Substitutions in a nanobody against a Nitrobacter acetyltransferase

The target was an acetyltransferase from an unclassified Nitrobacter, possibly just one domain of it. Its site combined a hydrophobic pocket, lined by helix and loop residues, with neighbouring strands and charged loops.

Target sequence: MKRRTGRQRDVAKIPPEHDGCQHNPVTIRQAKDGDLEDIIKLVEDVVAETYGHLFEEIPPVPIDRPWIRCWVAETEGQIVGIGLAIRDWITDMWVRPQFRSIGVGTALLDRLEAQVVKNRYATARLRVVSNNKAAFRFYLRHGWRASTRCPHESWDFEMINMVKDFNMSGSI

Starting nanobody: EVQLVESGGGLVQAGGSLGLSCSASGLTFGSYSMGWYRQAPGKQREFVARIRPDGSTKYADTVKGRFTISRDNAKNTVYLQMNSLKPEDTAVYYCSSSQWINFSYWGQGTLVTVSS

Modelled complex:
Amino acid sequence: MKRRTGRQRDVAKIPPEHDGCQHNPVTIRQAKDGDLEDIIKLVEDVVAETYGHLFEEIPPVPIDRPWIRCWVAETEGQIVGIGLAIRDWITDMWVRPQFRSIGVGTALLDRLEAQVVKNRYATARLRVVSNNKAAFRFYLRHGWRASTRCPHESWDFEMINMVKDFNMSGSI
Amino acid sequence: EVQLVESGGGLVQAGGSLGLSCSASGLTFGSYSMGWYRQAPGKQREFVARIRPDGSTKYADTVKGRFTISRDNAKNTVYLQMNSLKPEDTAVYYCSSSQWINFSYWGQGTLVTVSS
């Protein structure tokens, strides 16, 4: 069965002047203490939808990761996407399927790239499961390039490492 | 902060042996899979070996029978014993650690040079 993984990363932004459209605005904000349970649930749901077919048993969401430092995408009080960067790595980007076509992934990615620069790194890094072509194309469209391919440390699927270089204005 | 620190690299003659270690800090080591990768000059980084929390292992075909990965959870350390070394094994060897799909930690690497 073909899965719709990463589809929001493949679409152009939807114009905001859709007067008859019921596009609710999506706000990007930092997580708050009260968000943790909703963030973990979102990650569980999106991982199951995106990668459930790769596992006999889907791994539990790690609890020792600093989820409270993530950026959240929120609409009508509901968290619909999250992104996390640690130092120079974008470690997580998860968006609910029904919100993947309205620019949520792009907005989260912009915040995460800015966070890497704020962390004083000239190069950001991420990796993507090699068969997730939608996510791979999404990052390519946003100026990321593939660097290496490696097997995952835990599982039998392959990862594509990706990098993006930034111009650190005034730093030198 | 999570840190992975490799050690044990150096110069060794072909046919010789060398043991690498990687000390991990800032993580719950027993729940992480650990891996060794290598990158020769001008080449892509390649998989060498991995070991899961349950002790199960996997090796690249090019090192099977010559290299052994092991772990000591009490010391938060993973090892790579390399025997019957060849000049083609010359590379920077990297330790990695992961318990999640999209992310792993990496060490800075240790250089192994195998001379003929």

Residues are numbered sequentially along each chain, not by an antibody scheme. All structures and binding changes here were predicted by computation, not observed in experiments. Each step was compared with the parent sequence, the best design up to that point.

The first step, I101S, changed the nanobody's CDR3, where Ile101 lay against target Tyr51, Phe55, Pro59 and Phe157. The variant ranked far worse and could not be placed reliably on the target. Serine was probably too small and polar for this hydrophobic pocket.

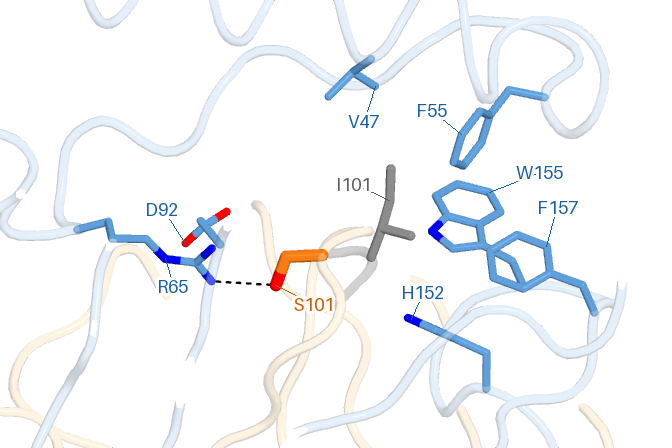
I101S near target Val47, Phe55 and Phe157, with the old side chain gray, the new one orange and target residues blue. Each close-up shows one of several predicted models, with close polar atoms joined by dashes; the description keeps to bonds found in a majority of the models.

Next came Q99S in CDR3, replacing a glutamine that touched target Pro62 and hydrogen-bonded to Asp64. Computed binding hardly moved. Serine only grazed target Ser154 and Trp155, but a new hydrogen bond from binder Tyr37 to target Glu153 may have compensated.

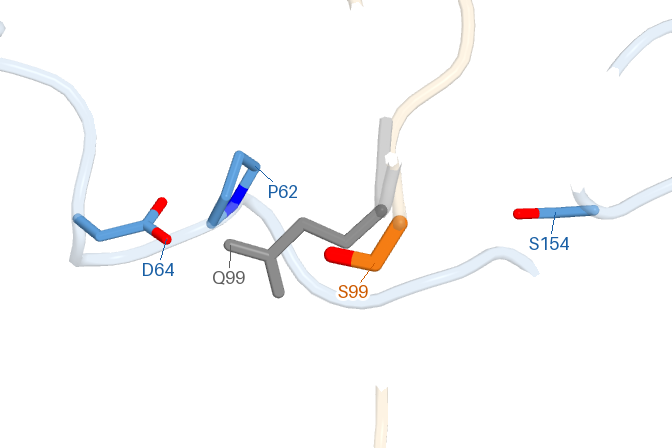
Q99S with target Pro62, Asp64 and Ser154.

W100F altered the CDR3 tryptophan that nestled among target Val43, Val47, Pro59, Val61, Pro62, Arg65 and Trp94 and hydrogen-bonded to Asp92. It ranked level with the parent sequence. Phenylalanine lost the target's Asp92 and Arg65 but kept the hydrophobic contacts, suggesting that these mattered more.

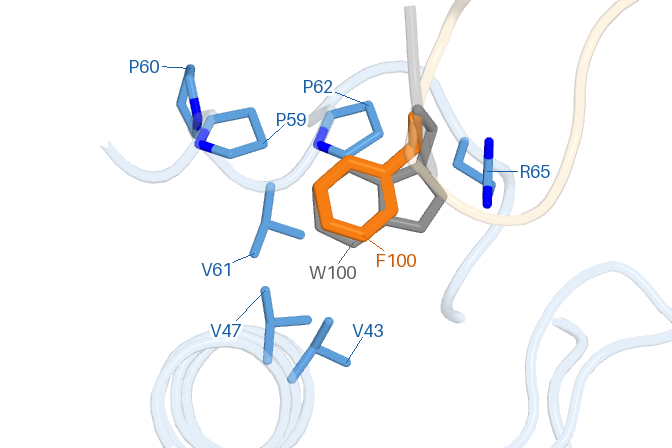
W100F among target Val43, Val47, Pro59, Val61 and Pro62.

N102D added a charge in CDR3, where Asn102 rested against target Trp94 and hydrogen-bonded through its backbone to Arg127. Predicted binding was essentially unchanged. The similarly shaped aspartate preserved both interactions, although binder Gln99 lost its bond to target Asp64.

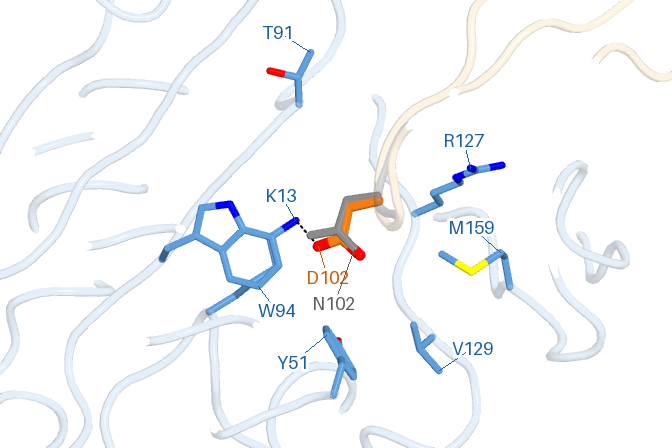
N102D beside target Trp94 and Arg127.

R52N/F103L changed CDR2 and CDR3 together. Arg52 had bonded to the backbone of target Ser154, while Phe103 lay against target Trp89 and Thr91. Computed binding went down, and the binding geometry became uncertain. Losing either arginine's reach or the aromatic ring could have been responsible.

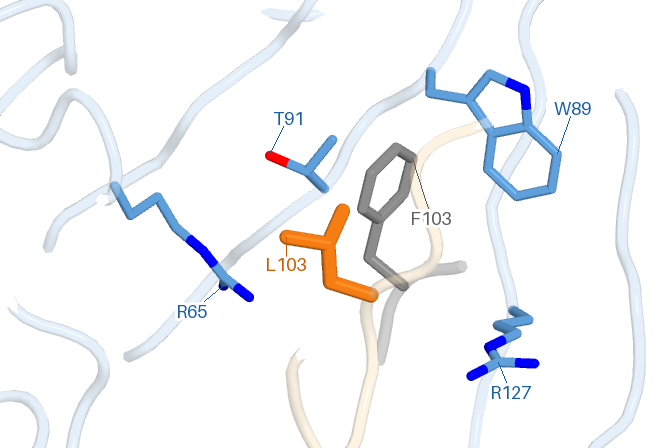
F103L near target Trp89 and Thr91.

W100N put a small amide in place of the tryptophan among the target's valines and prolines. This was predicted to impair binding, and no dependable complex emerged. Unlike phenylalanine, asparagine presumably left the pocket underfilled.

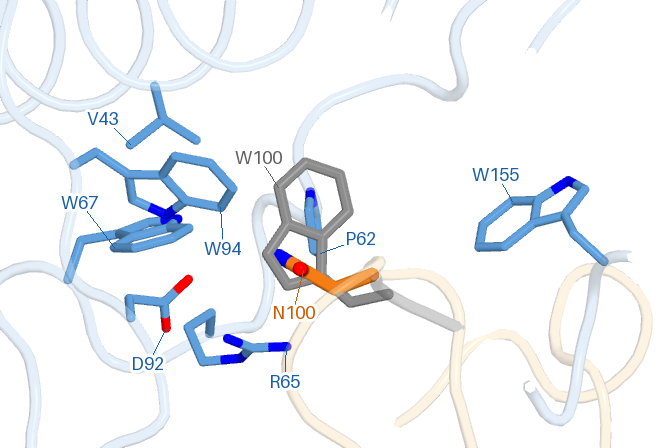
W100N with target Val43, Pro62, Asp92 and Trp94.

R52Y/W100I replaced both that tryptophan and the arginine bonded to target Ser154. The pair ranked far worse, with no trustworthy placement. Branched isoleucine may have been a poor substitute for a flat ring, but its effect could not be separated from the tyrosine's.

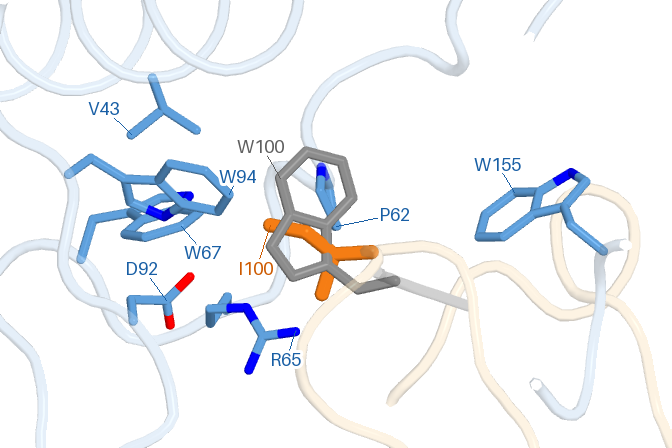
W100I near target Val43, Pro62 and Trp94.

Y32D moved to CDR1, where Tyr32 hydrogen-bonded to target Asp64. Computed binding went up sharply, and this became the parent sequence. The nanobody shifted, with Asp32 touching target Pro62 and Asp64 and bonding to the backbone of Ile63 and Asp64. Binder Glu1 gained a salt bridge to target Arg87, and binder Leu27 reached Asp64, while binder Gln99 lost its bond there. A short carboxylate accepts backbone hydrogen bonds well, which, together with the shift, apparently outweighed the nearby like charge.

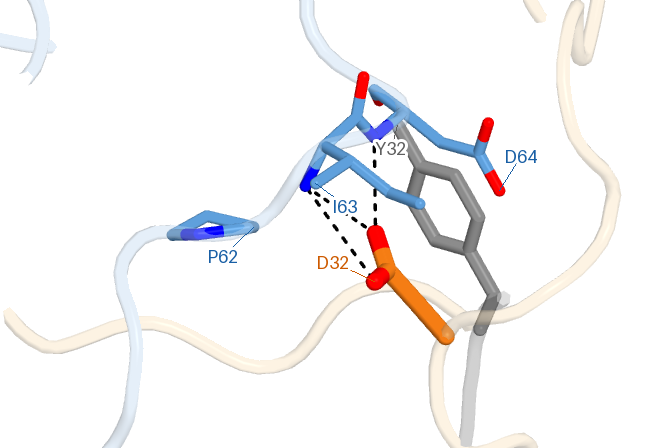
Y32D with target Pro62, Ile63 and Asp64, the old binder overlaid on the new pose.

P53H changed a CDR2 proline with no persistent target contact. It ranked about the same and was not kept. Histidine also stayed clear of the target, while Asp64 there traded a hydrogen bond with binder Asp32 for one with Ser98.

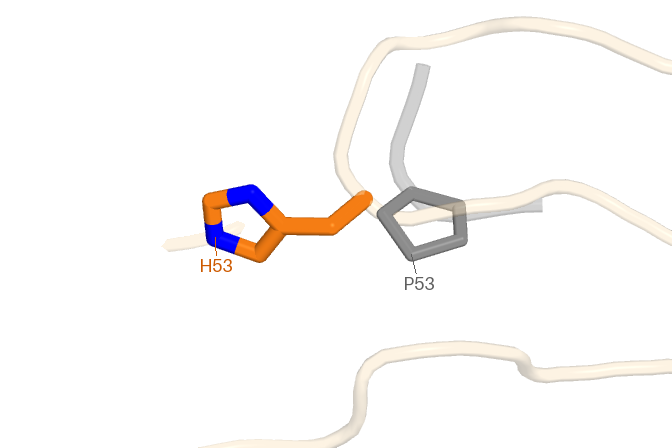
P53H, with no target residue close enough to draw.

Q99S was then applied to the Asp32 parent, whose Gln99 only brushed target Glu153, Ser154 and Trp155. It was predicted to impair binding severely. Serine made only faint contacts, and despite gains elsewhere, binder Asp32 lost its bond to the target Asp64 backbone and binder Trp100 lost target Pro60 and Arg127. Glutamine may have supported the shifted arrangement indirectly, which would explain why the same substitution had been neutral before.

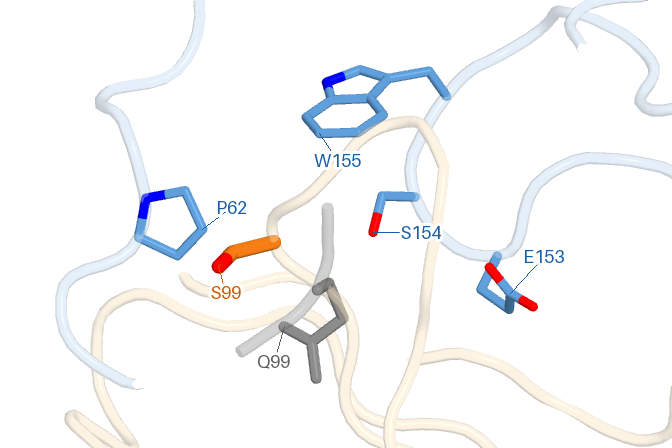
Q99S with target Pro62, Glu153, Ser154 and Trp155.

F103P replaced the phenylalanine that now contacted target Arg65, Trp89 and Thr91 and bonded through its backbone to Arg65. Computed binding fell steeply, leaving no reliable model of the complex. Proline lacks both an aromatic ring and a backbone NH, and its rigidity may also have distorted CDR3.

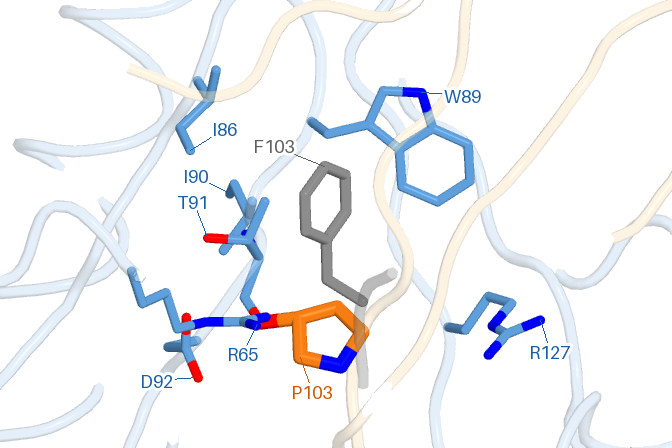
F103P near target Arg65, Trp89 and Thr91.

I101S was also tested in this parent, where Ile101 touched target Val47, Tyr51, Phe55 and Phe157 and formed backbone hydrogen bonds to Arg127 and His152. It again ranked far worse and could not be positioned with confidence. The pocket seemed to need hydrophobic bulk in either arrangement.

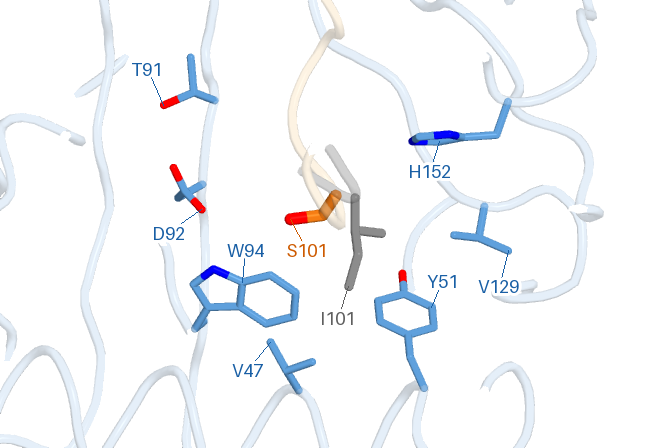
I101S near target Val47, Tyr51 and His152.

I101P placed a nonpolar ring at the same position, among the same target residues. Predicted binding dropped heavily. Proline kept target Tyr51, Phe55 and His152 but lost Val47, Phe157 and the bond to Arg127. The nanobody moved, breaking binder Glu1's salt bridge and some CDR1 contacts. Being nonpolar was apparently insufficient without isoleucine's reach and backbone NH.

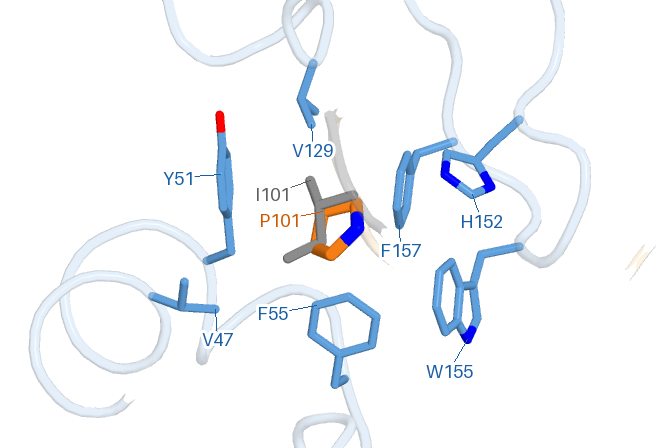
I101P with target Val47, Tyr51, Phe55 and Phe157.

F29Y added a hydroxyl to the CDR1 ring that lay against target Ile63 and whose backbone bonded to Asp64. It was predicted to improve binding and was carried forward. Tyrosine made the same contacts, so they did not explain the gain.

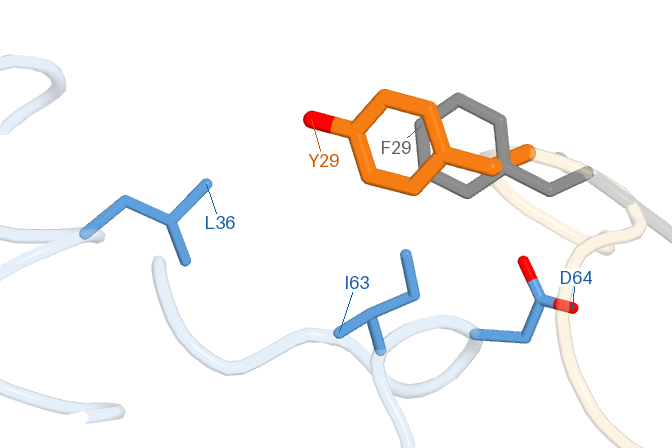
F29Y beside target Leu36, Ile63 and Asp64.

In the Tyr29 parent, Q99S removed a glutamine that skimmed target Ser154 and Trp155. The variant ranked much worse. Serine again made little contact, but the nanobody shifted, and binder Leu27 and Ser31 lost their hold on the target's Ile63–Asp64 segment. This too suggested an indirect role for glutamine.

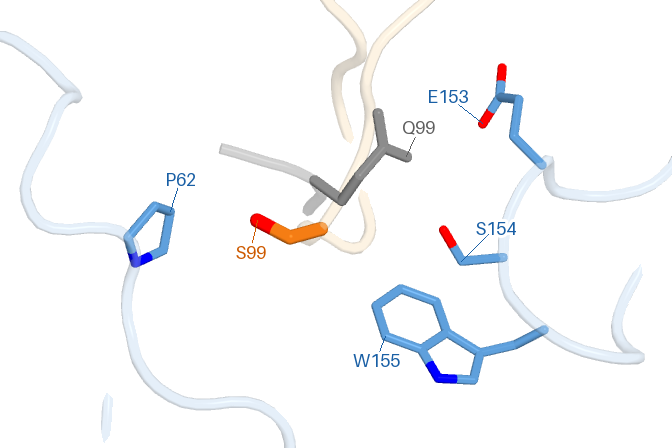
Q99S near target Pro62, Ser154 and Trp155.

R52L/W100F combined two substitutions. Arg52 no longer had a lasting target contact, while Trp100 touched target Val47, Pro59 through Pro62, and Arg65, and bonded to Asp92, Arg127 and His152. Computed binding went up, and both were kept. Leu52 remained off the target. Phe100 gave up target Pro60, Arg65, Asp92 and Arg127 but reached Val43. The smaller ring may have fitted the shifted pocket better, but neither substitution was tested alone in this parent, so neither could take the credit.

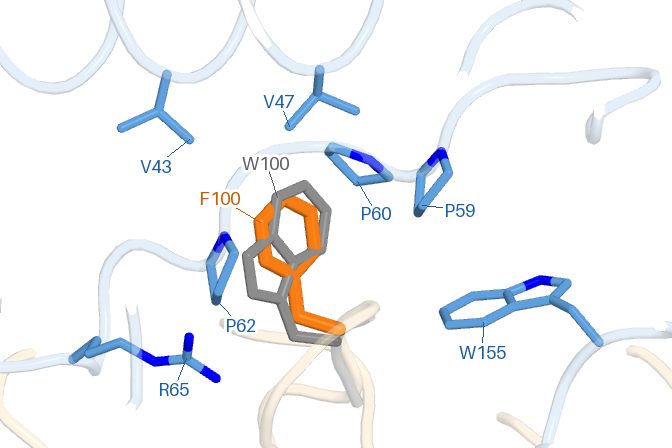
W100F among target Val43, Val47, Pro59 and Pro62.

That design, F29Y/Y32D/R52L/W100F, was the best overall. It ranked far better than the start, and its interface was predicted with confidence.

Final nanobody: EVQLVESGGGLVQAGGSLGLSCSASGLTYGSDSMGWYRQAPGKQREFVARILPDGSTKYADTVKGRFTISRDNAKNTVYLQMNSLKPEDTAVYYCSSSQFINFSYWGQGTLVTVSS

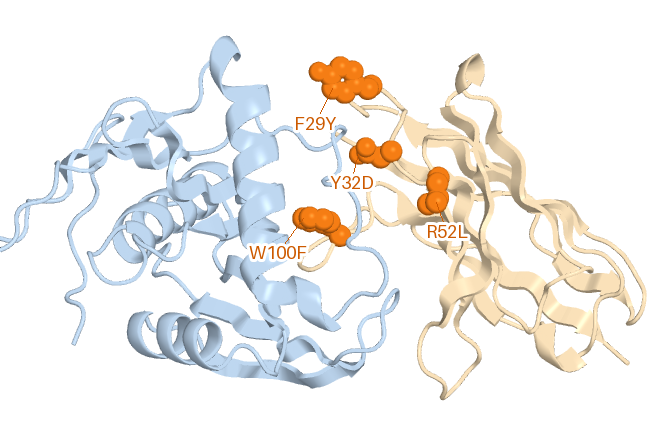
The final complex, with the target pale blue, the binder pale orange and side chains differing from the start as orange spheres.

For this target, the predictions favored a hydrophobic CDR3 anchor. That meant an aromatic ring at binder position 100 against the target's valines and prolines, isoleucine at 101 against target Tyr51, Phe55 and Phe157, and phenylalanine at 103 against target Trp89 and Thr91, with backbone bonds to target Arg65, Arg127 and His152. They also favored a CDR1 that gripped the target's Pro62–Asp64 loop, with a short hydrogen-bond acceptor, aspartate, at binder position 32 and tyrosine at 29.

Binder position 102 accepted asparagine or aspartate, and 53 accepted proline or histidine. The predictions argued against small polar residues at 100 or 101, proline at 101 or 103, and, once Asp32 was present, shortening Gln99 to serine, however lightly it touched the target.